Nanobody edits against a poppy S-protein homolog

The target, an S-protein homolog from Papaver: MMIVSRKLKCLSLFSSMVVFAVLATECSSQRTVPLGSWDPVHVSVANDISEGVELHIHCRSKEDDLGEHTLTYGNQFDWKFRIDLFVRTLFSCNMSWTDVDGKLVRGGYAMYNAERDWYRCENQCHFSVRKDCVYGYFKAKDAFECVYRFPGKAD

The starting binder, a 125-residue nanobody (VHH): QVQLVESGGGSVQAGGSLRLSCAASGSTSSIYALGWFRQAPGKEREGVAALIKRGGKTYYADSVKGRFTVSLDNAKNTVYLQMNSLKPEDTALYYCAARRRGPDPYSDEEPPVYWGQGTQVTVSA

The two are predicted to dock like this:
């Protein structure tokens, strides 16, 4: 699980074991101190495509690049962050894989936008990437529904 | 074009209470969040309490949880801050803020934030 601070701009990377995912103490100055007690949001993106298919995913925001990850079937990529209602929170992800028939599938989705997604999933924003669609968790329904259909995919 | 007018500031002894009001006018239908910030002399402006207009979910700074309550009267477009058990460290200029909803969920442009002129709160020991 990766924890992302909105203020990772000055991280010293002396700890070469960045595979343990803690990159930064914030060191830049800010003109407005955000509300520091906002509930953390947990986003997860699972590879539920099919056995033998690796999902390539790269998520970033304006301030943070979460890096490229390759997910084997059944595995997921997670991150947590705190939001400020007066600063836009947006993470966008590019995704790709080679389907079992050799066809390259790719897509890009605004995986988390606080204005859109708080209402849908609140603090637990889980996604399931399947061969046709990215499915997002809807808290009120306690169910996953298609939120982004990959180009060229139909049932 | 949102205008915000704060009122209700004043002086009070420690342990006392005050209620701040912020009347919003203009293009208020596009407001996403409303809240209160404060700034003491020589310090940065900090968030105090806020709510999401749709649904009314509230958020508080740790330093004010359990003492302050933010609320909204939708009919009057007025946000309130009830401040109880006031402490000298709560002394500050209190600002109302409104943030508009962003028009494009894929854009990382910051939506506009509108500010009031502020109302002074002074808490004597």
């Amino acid at each position: 699980m990766m924890i992302v601070s909105r203020k990772l701009k000055c991280l010293s990377l002396f700890s070469s074991m960045v595979v343990f995912a803690v990159l930064a103490t914030e060191c830049s100055s800010q003109r407005t101190v955000p509300l520091g007690s906002w509930d953390p949001v947990h986003v997860s993106v699972a590879n539920d495509i099919s056995e033998g298919v690796e999902l390539h995913i790269h998520c970033r925001s304006k301030e943070d690049d979460l890096g490229e990850h390759t997910l084997t079937y059944g595995n997921q990529f997670d991150w947590k962050f705190r939001i400020d209602l007066f600063v836009r929170t947006l993470f966008s992800c590019n995704m790709s894989w080679t389907d079992v028939d050799g066809k390259l599938v790719r897509g890009g989705y605004a995986m988390y936008n606080a204005e859109r997604d708080w209402y849908r999933c609140e603090n637990q924003c889980h996604f399931s990437v399947r061969k046709d669609c990215v499915y997002g968790y809807f808290k009120a329904k306690d169910a996953f529904e298609c939120v982004y259909r990959f180009p060229g995919k139909a049932d | 074009q949102v205008q915000l007018v704060e009122s209700g500031g004043g002086s009070v002894q420690a342990g006392g209470s005050l209620r701040l009001s912020c009347a919003a006018s203009g293009s208020t239908s596009s407001i996403y969040a409303l809240g209160w910030f404060r700034q003491a002399p020589g310090k940065e402006r900090e968030g105090v309490a806020a709510l999401i207009k749709r649904g009314g979910k509230t958020y508080y700074a740790d330093s004010v949880k359990g003492r302050f309550t933010v609320s909204l009267d939708n009919a009057k477009n007025t946000v309130y801050l009830q401040m109880n058990s006031l402490k000298p460290e709560d002394t500050a200029l209190y600002y109302c803020a409104a943030r508009r909803r962003g028009p494009d969920p894929y854009s990382d442009e910051e939506p506009p934030v509108y500010w009031g002129q502020g109302t002074q709160v002074t808490v004597s020991a």

The site combined target loops, including residues 31–39 and 83–88, with a mostly helical stretch from A114 to Y119. It offered the hydrophobic L85, F86 and W118 alongside the charged D39, R88 and E115. The nanobody met it with all three CDRs and part of its framework.

Every structure and every effect on binding described here was computed, and none was measured. Each step applied an edit to the reference, meaning the best design up to that point, and was compared with it. Residues are numbered sequentially along each chain, not by an antibody scheme.

1. I52R, in CDR2, gave a better predicted binder and became the reference. The isoleucine had rested against target L85 and W118. Arginine kept those contacts and added a salt bridge to target D39, which binder K57 and Y59 now also engaged, by a salt bridge and a hydrogen bond respectively. Arginine probably suited the spot because its long stem could lie along hydrophobic residues while its tip reached an acid.

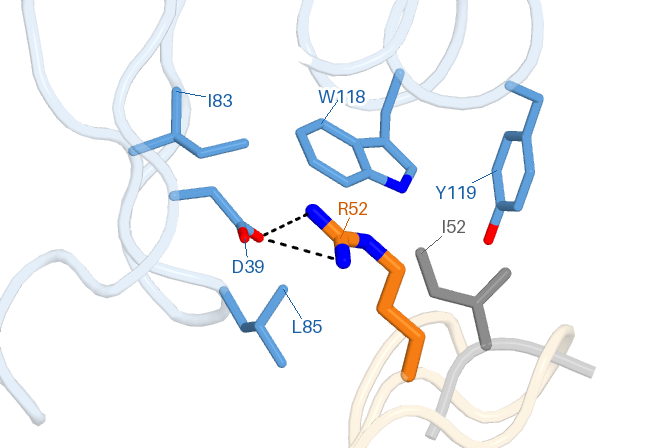
I52R is shown near target D39, L85 and W118, with the old side chain gray, the new one orange and target residues blue. Each close-up shows one of several predicted models, with close polar atoms joined by dashes; only those that persist from model to model count as bonds in the text.

2. Y32L, in CDR1, made a much poorer predicted binder. The tyrosine had lain against target L85 and E115, and with leucine the complex could not be modelled reliably. Leucine is hydrophobic but shorter, with neither a flat ring nor a hydroxyl, so greasiness alone seemed insufficient here.

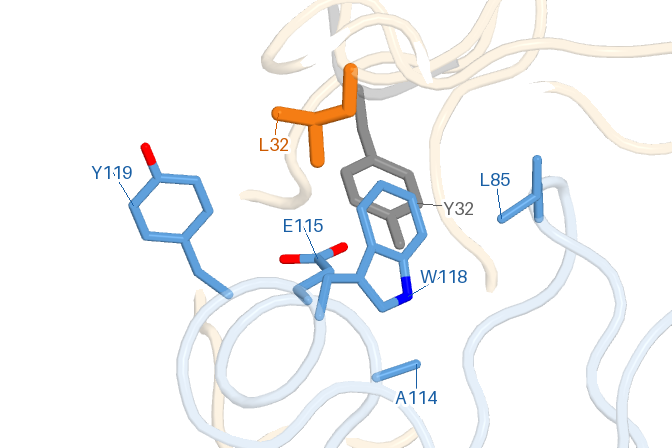
Y32L is shown with target L85, E115 and Y119.

3. With R54K, in CDR2, predicted binding was essentially unchanged, and the reference kept its arginine. Both residues leaned on target Y119 and hydrogen-bonded to it through the binder backbone. That bond needs no particular side chain, and either long basic residue could apparently supply the remaining contact.

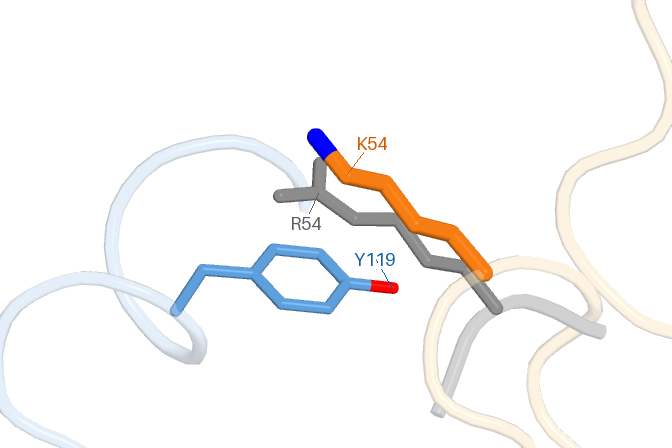
R54K is shown beside target Y119.

4. The CDR3 edit R99E produced a far poorer predicted binder, with no dependable placement on the target. The arginine had formed a salt bridge with target E115, hydrogen-bonded to the backbone of target L85 and touched target F86. Glutamate might have suited the nearby target R88, but it could not donate that hydrogen bond and would be expected to repel E115.

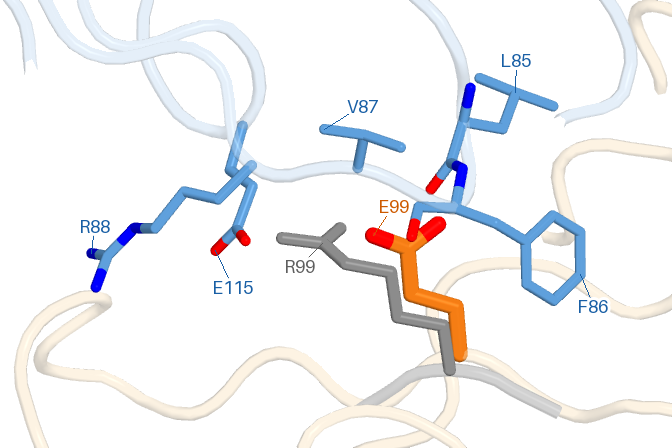
R99E, laid onto the earlier design's pose, is shown with target L85, F86, R88 and E115.

5. G102F, also in CDR3, left the design a much poorer predicted binder. The glycine backbone had hydrogen-bonded to target E115, whereas the variant had no trustworthy bound structure. Glycine takes little room and allows backbone angles that other residues resist, and the loop may have needed either property to approach so closely.

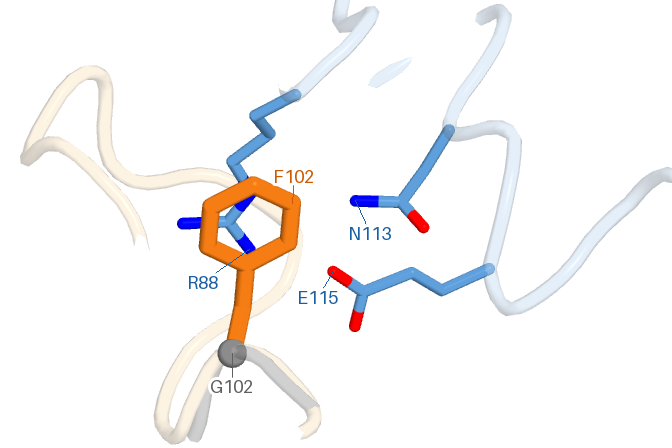
G102F, laid onto the earlier design's pose, is shown with target R88, N113 and E115.

6. Y32E yielded a far poorer predicted binder. The glutamate gave up the tyrosine's contacts with target L85 and E115 and only grazed target Y119. Binder K57 and Y59 also lost their hold on target D39. An acid was a plausible mismatch beside E115, though the neutral leucine had fared badly too, which suggested that losing the tyrosine was itself costly.

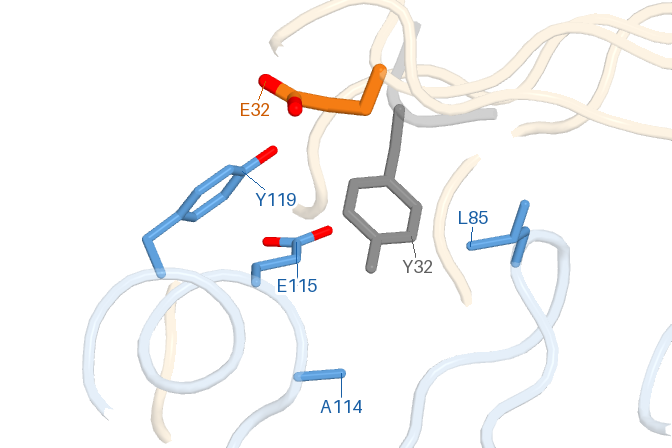
Y32E is shown with target L85, E115 and Y119.

7. P105D, in CDR3, resulted in a better predicted binder and was carried forward with I52R. In the reference, the proline had only brushed target R88, L90, A110, N113 and R116. Aspartate made a backbone hydrogen bond to N113 and settled against R116, while binder Y106 lost its contact with target Y109. No salt bridge appeared, so the gain may have come from freeing the backbone from proline's ring rather than from the charge.

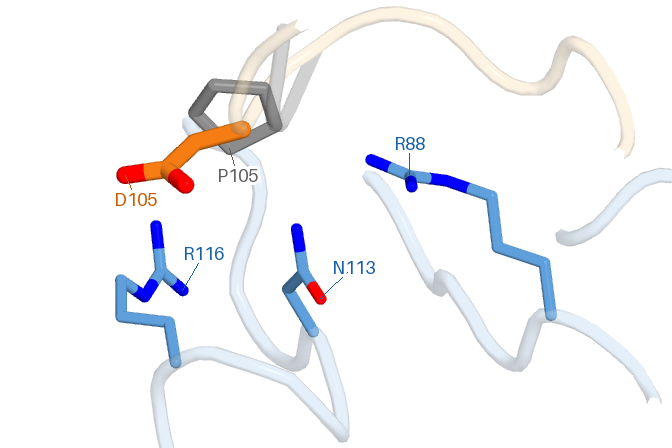
P105D is shown with target R88, N113 and R116.

8. Y32T made the nanobody a much poorer predicted binder. The tyrosine had been touching target E115, but threonine held no consistent contact with the target. Binder Y106 regained target Y109, which did not make up the difference. Threonine's hydroxyl sits close to the backbone, and the side chain was presumably too short to stand in for tyrosine.

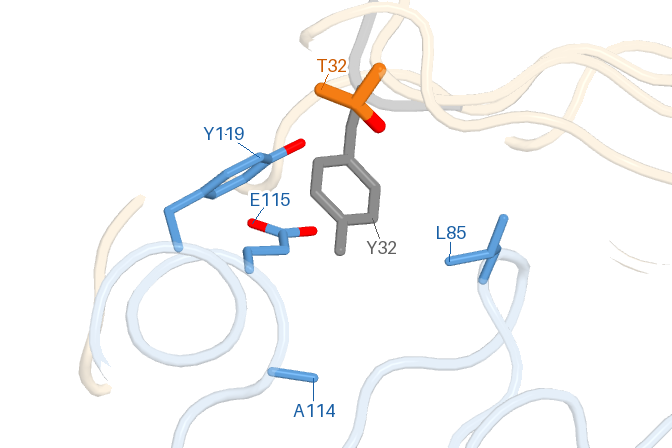
Y32T is shown with target L85, E115 and Y119.

9. The variant with R101F, in CDR3, was a better predicted binder, and the reference now carried I52R+P105D+R101F. Despite its complementary charge, the arginine had scarcely reached target E115. Phenylalanine lay against that residue, and binder Y32 gained a contact with target Y119. A rigid ring probably covered the glutamate's carbon stem better than a mobile charged chain did.

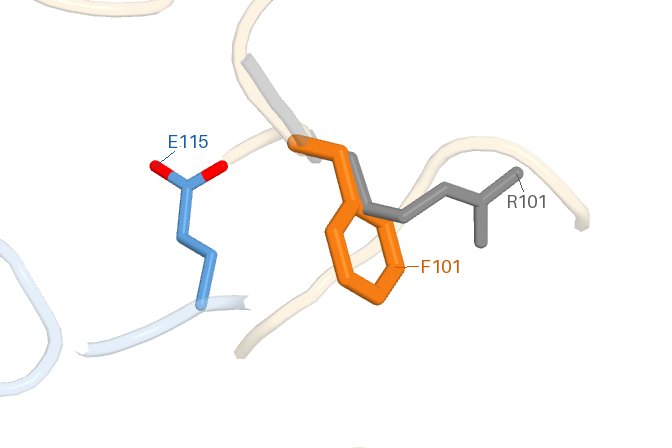
R101F is shown beside target E115.

10. G35R, at the end of CDR1, gave a far poorer predicted binder. The glycine had been in glancing contact with target F86, and with arginine the model settled on no credible complex. Since binder A33, F37, A97 and V113 already surrounded F86, a long charged side chain likely had nowhere to go.

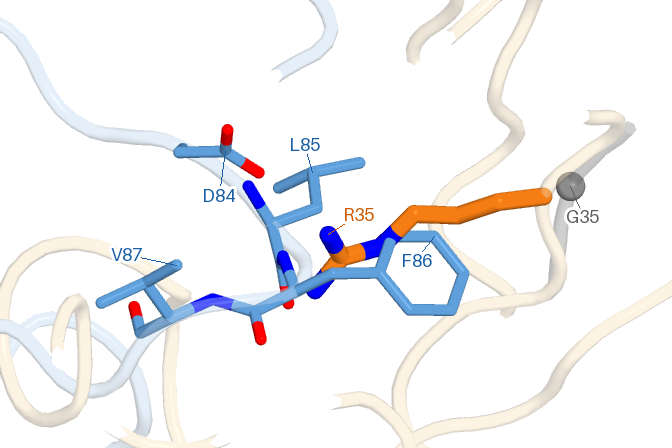
G35R, laid onto the earlier design's pose, is shown with target D84, L85 and F86.

11. D105Y was neither a better nor a poorer predicted binder, and the aspartate stayed. Tyrosine kept the backbone hydrogen bond to target N113 and the contact with target R116, and it also spread against N113 and target E115. Binder E110 no longer sat close to the like-charged target E63. That such different side chains did equally well supported the idea that this position worked mainly through its backbone.

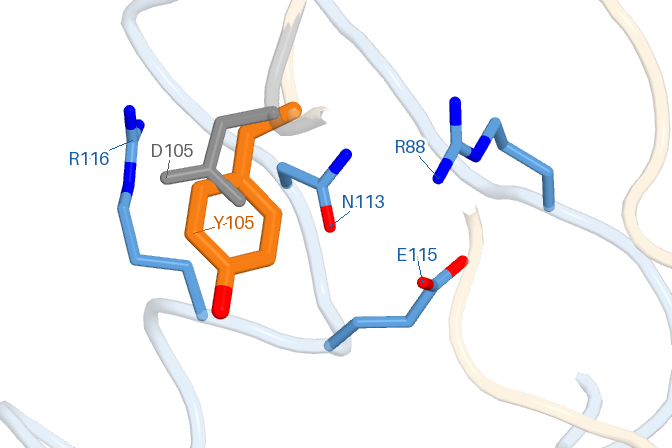
D105Y is shown with target N113, E115 and R116.

12. After F101K, the design was a much poorer predicted binder. Lysine, like the original arginine, hardly met target E115, where phenylalanine had made steady contact. Binder Y32 lost target Y119, and framework residues R45 and G47 lost their backbone hydrogen bonds with target V33. Neither basic residue had formed a salt bridge here, so shape appeared to count for more than opposite charge.

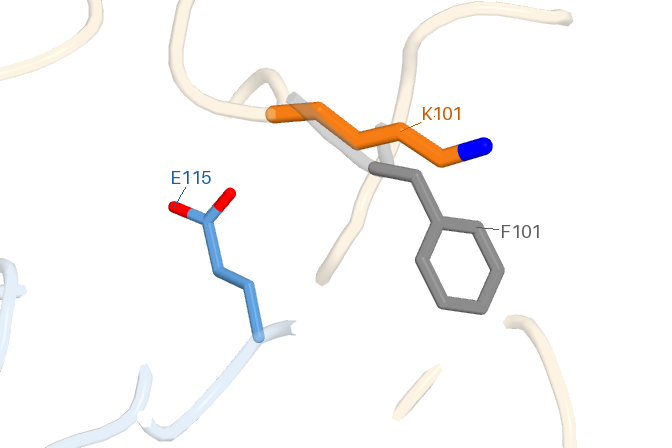
F101K is shown beside target E115.

13. G35A led to a poorer predicted binder. Alanine touched target F86 more fully than glycine had, but binder Y32 parted from target Y119 and binder D105 from target R116. Even a methyl group may have nudged F86 enough to shift the rest of the interface, in keeping with the larger loss from arginine.

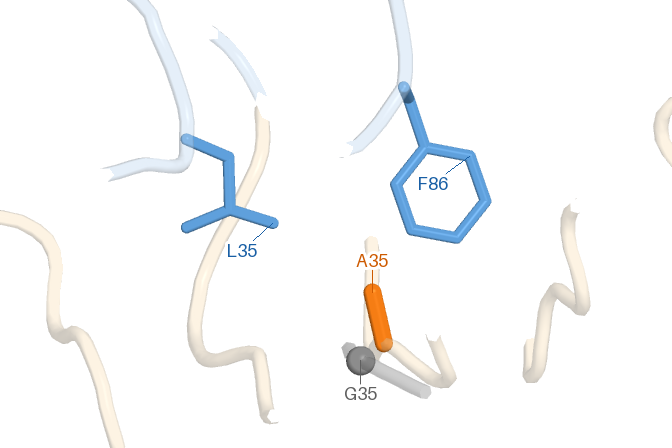
G35A is shown with target L35 and F86.

14. Y32F produced a far poorer predicted binder. Phenylalanine kept the contacts with target L85 and E115 but lost the one with target Y119, while binder K57 picked up target W118. The edit removed only the hydroxyl, which pointed to a need for the whole tyrosine. No hydrogen bond from that group to the target had been seen, however, and the contacts did not explain so large a drop.

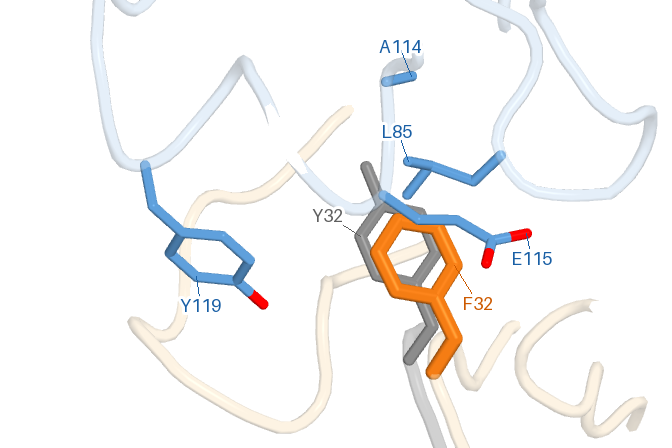
Y32F is shown with target L85, E115 and Y119.

15. R52I, which restored the starting residue, made a poorer predicted binder. Isoleucine matched arginine's contacts with target L85, W118 and Y119 but could not form the salt bridge to target D39. Binder K57 traded its own bridge to D39 for contact with W118, and binder R54 lost its backbone hydrogen bond to Y119. The result agreed with step 1 and suggested that arginine's advantage lay in its charged tip.

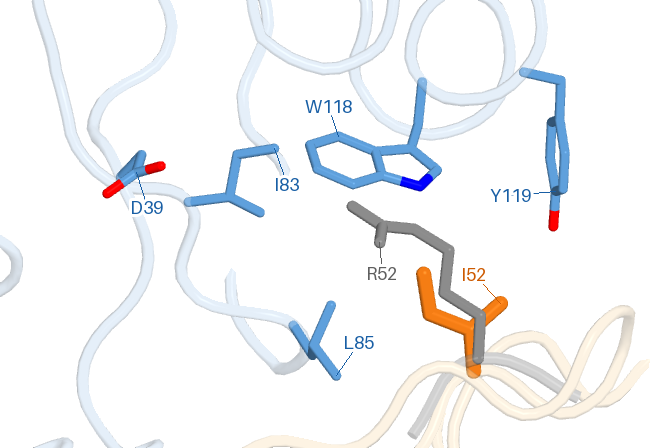
R52I is shown with target D39, L85, W118 and Y119.

16. With R99W, the nanobody was a much poorer predicted binder, and its position on the target became uncertain. Tryptophan might have suited target F86, but it could not replace arginine's salt bridge to target E115, and its rigid bulk may have prevented the hydrogen bond to the target L85 backbone. Like glutamate, it would have relieved the like-charge pairing with target R88, apparently a minor cost beside what arginine supplied.

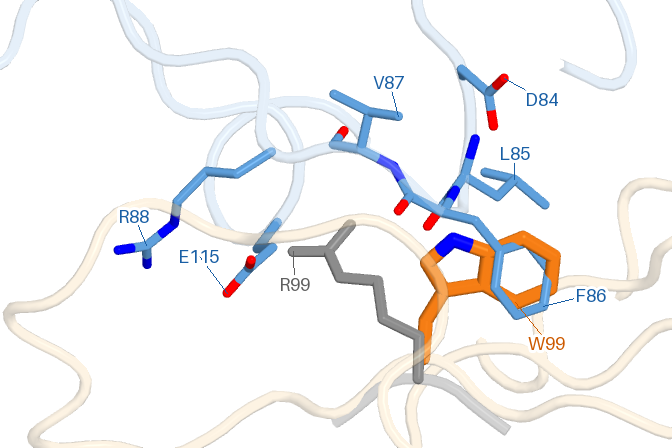
R99W, laid onto the earlier design's pose, is shown with target L85, F86, R88 and E115.

17. G102K gave a far poorer predicted binder. Lysine preserved the backbone hydrogen bond to target E115 and added one to target R88, but its side chain pressed against that like-charged arginine. Binder D105 lost target N113 and R116, and binder Y32 lost target Y119. Repulsion may have contributed, but the neutral phenylalanine had been very costly as well, so crowding or a distorted loop was the likelier shared cause.

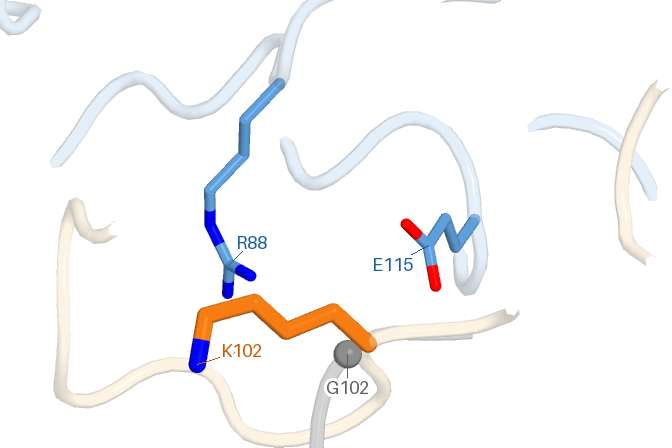
G102K is shown with target R88 and E115.

18. A50K, in CDR2, yielded a poorer predicted binder. The alanine had lightly touched target L35, L85 and F86, whereas lysine lay against F86 and formed a salt bridge with target D84. Meanwhile, binder R45 and G47 lost their backbone hydrogen bonds with target V33, and binder R54 lost its bond to target Y119. Fitting a long chain into this spot probably displaced more than the new bridge repaid.

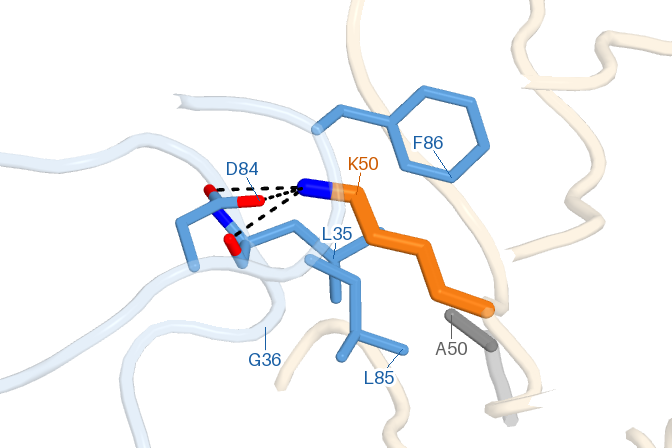
A50K is shown with target L35, D84, L85 and F86.

The best design overall carried I52R+P105D+R101F. It was a far better predicted binder than the start, and its interface was modelled with confidence.

Its sequence: QVQLVESGGGSVQAGGSLRLSCAASGSTSSIYALGWFRQAPGKEREGVAALRKRGGKTYYADSVKGRFTVSLDNAKNTVYLQMNSLKPEDTALYYCAARRFGPDDYSDEEPPVYWGQGTQVTVSA

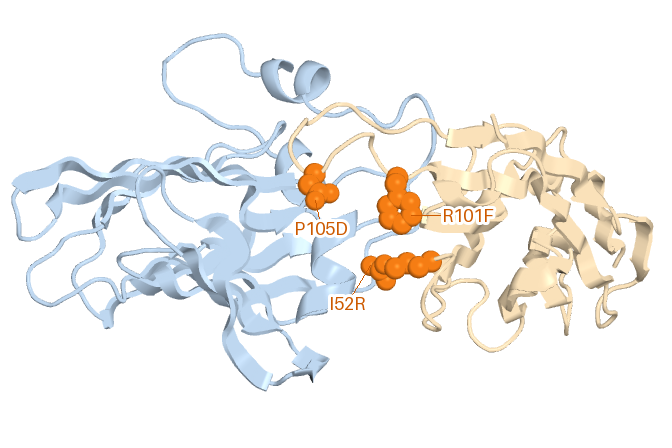
The final complex is shown with the target pale blue, the binder pale orange and the side chains that differ from the start as orange spheres.

The predictions favored a binder that enclosed target L85 and F86 while meeting the acids on either side. Binder A33, F37, A97 and V113 surrounded F86, and small residues did best at neighboring positions 35 (glycine) and 50 (alanine). Arginine was preferred at 99, where it linked target E115 to the L85 backbone, and at 52, where it joined binder K57 and Y59 around target D39. Position 32 favored tyrosine over every substitute tried, and 101 favored an aromatic ring against E115 over a basic side chain.

Backbone hydrogen bonds carried much of the rest, from binder G102 to target E115, from binder D104 and S107 to target R88, and from binder R45 and G47 to target V33. Position 102 was best left as glycine, whereas 105 accepted aspartate or tyrosine and 54 accepted arginine or lysine. The predictions argued against bulk at 35, 50 and 102, against replacing Y32 or R99, and against any new contact that came at the expense of established ones elsewhere.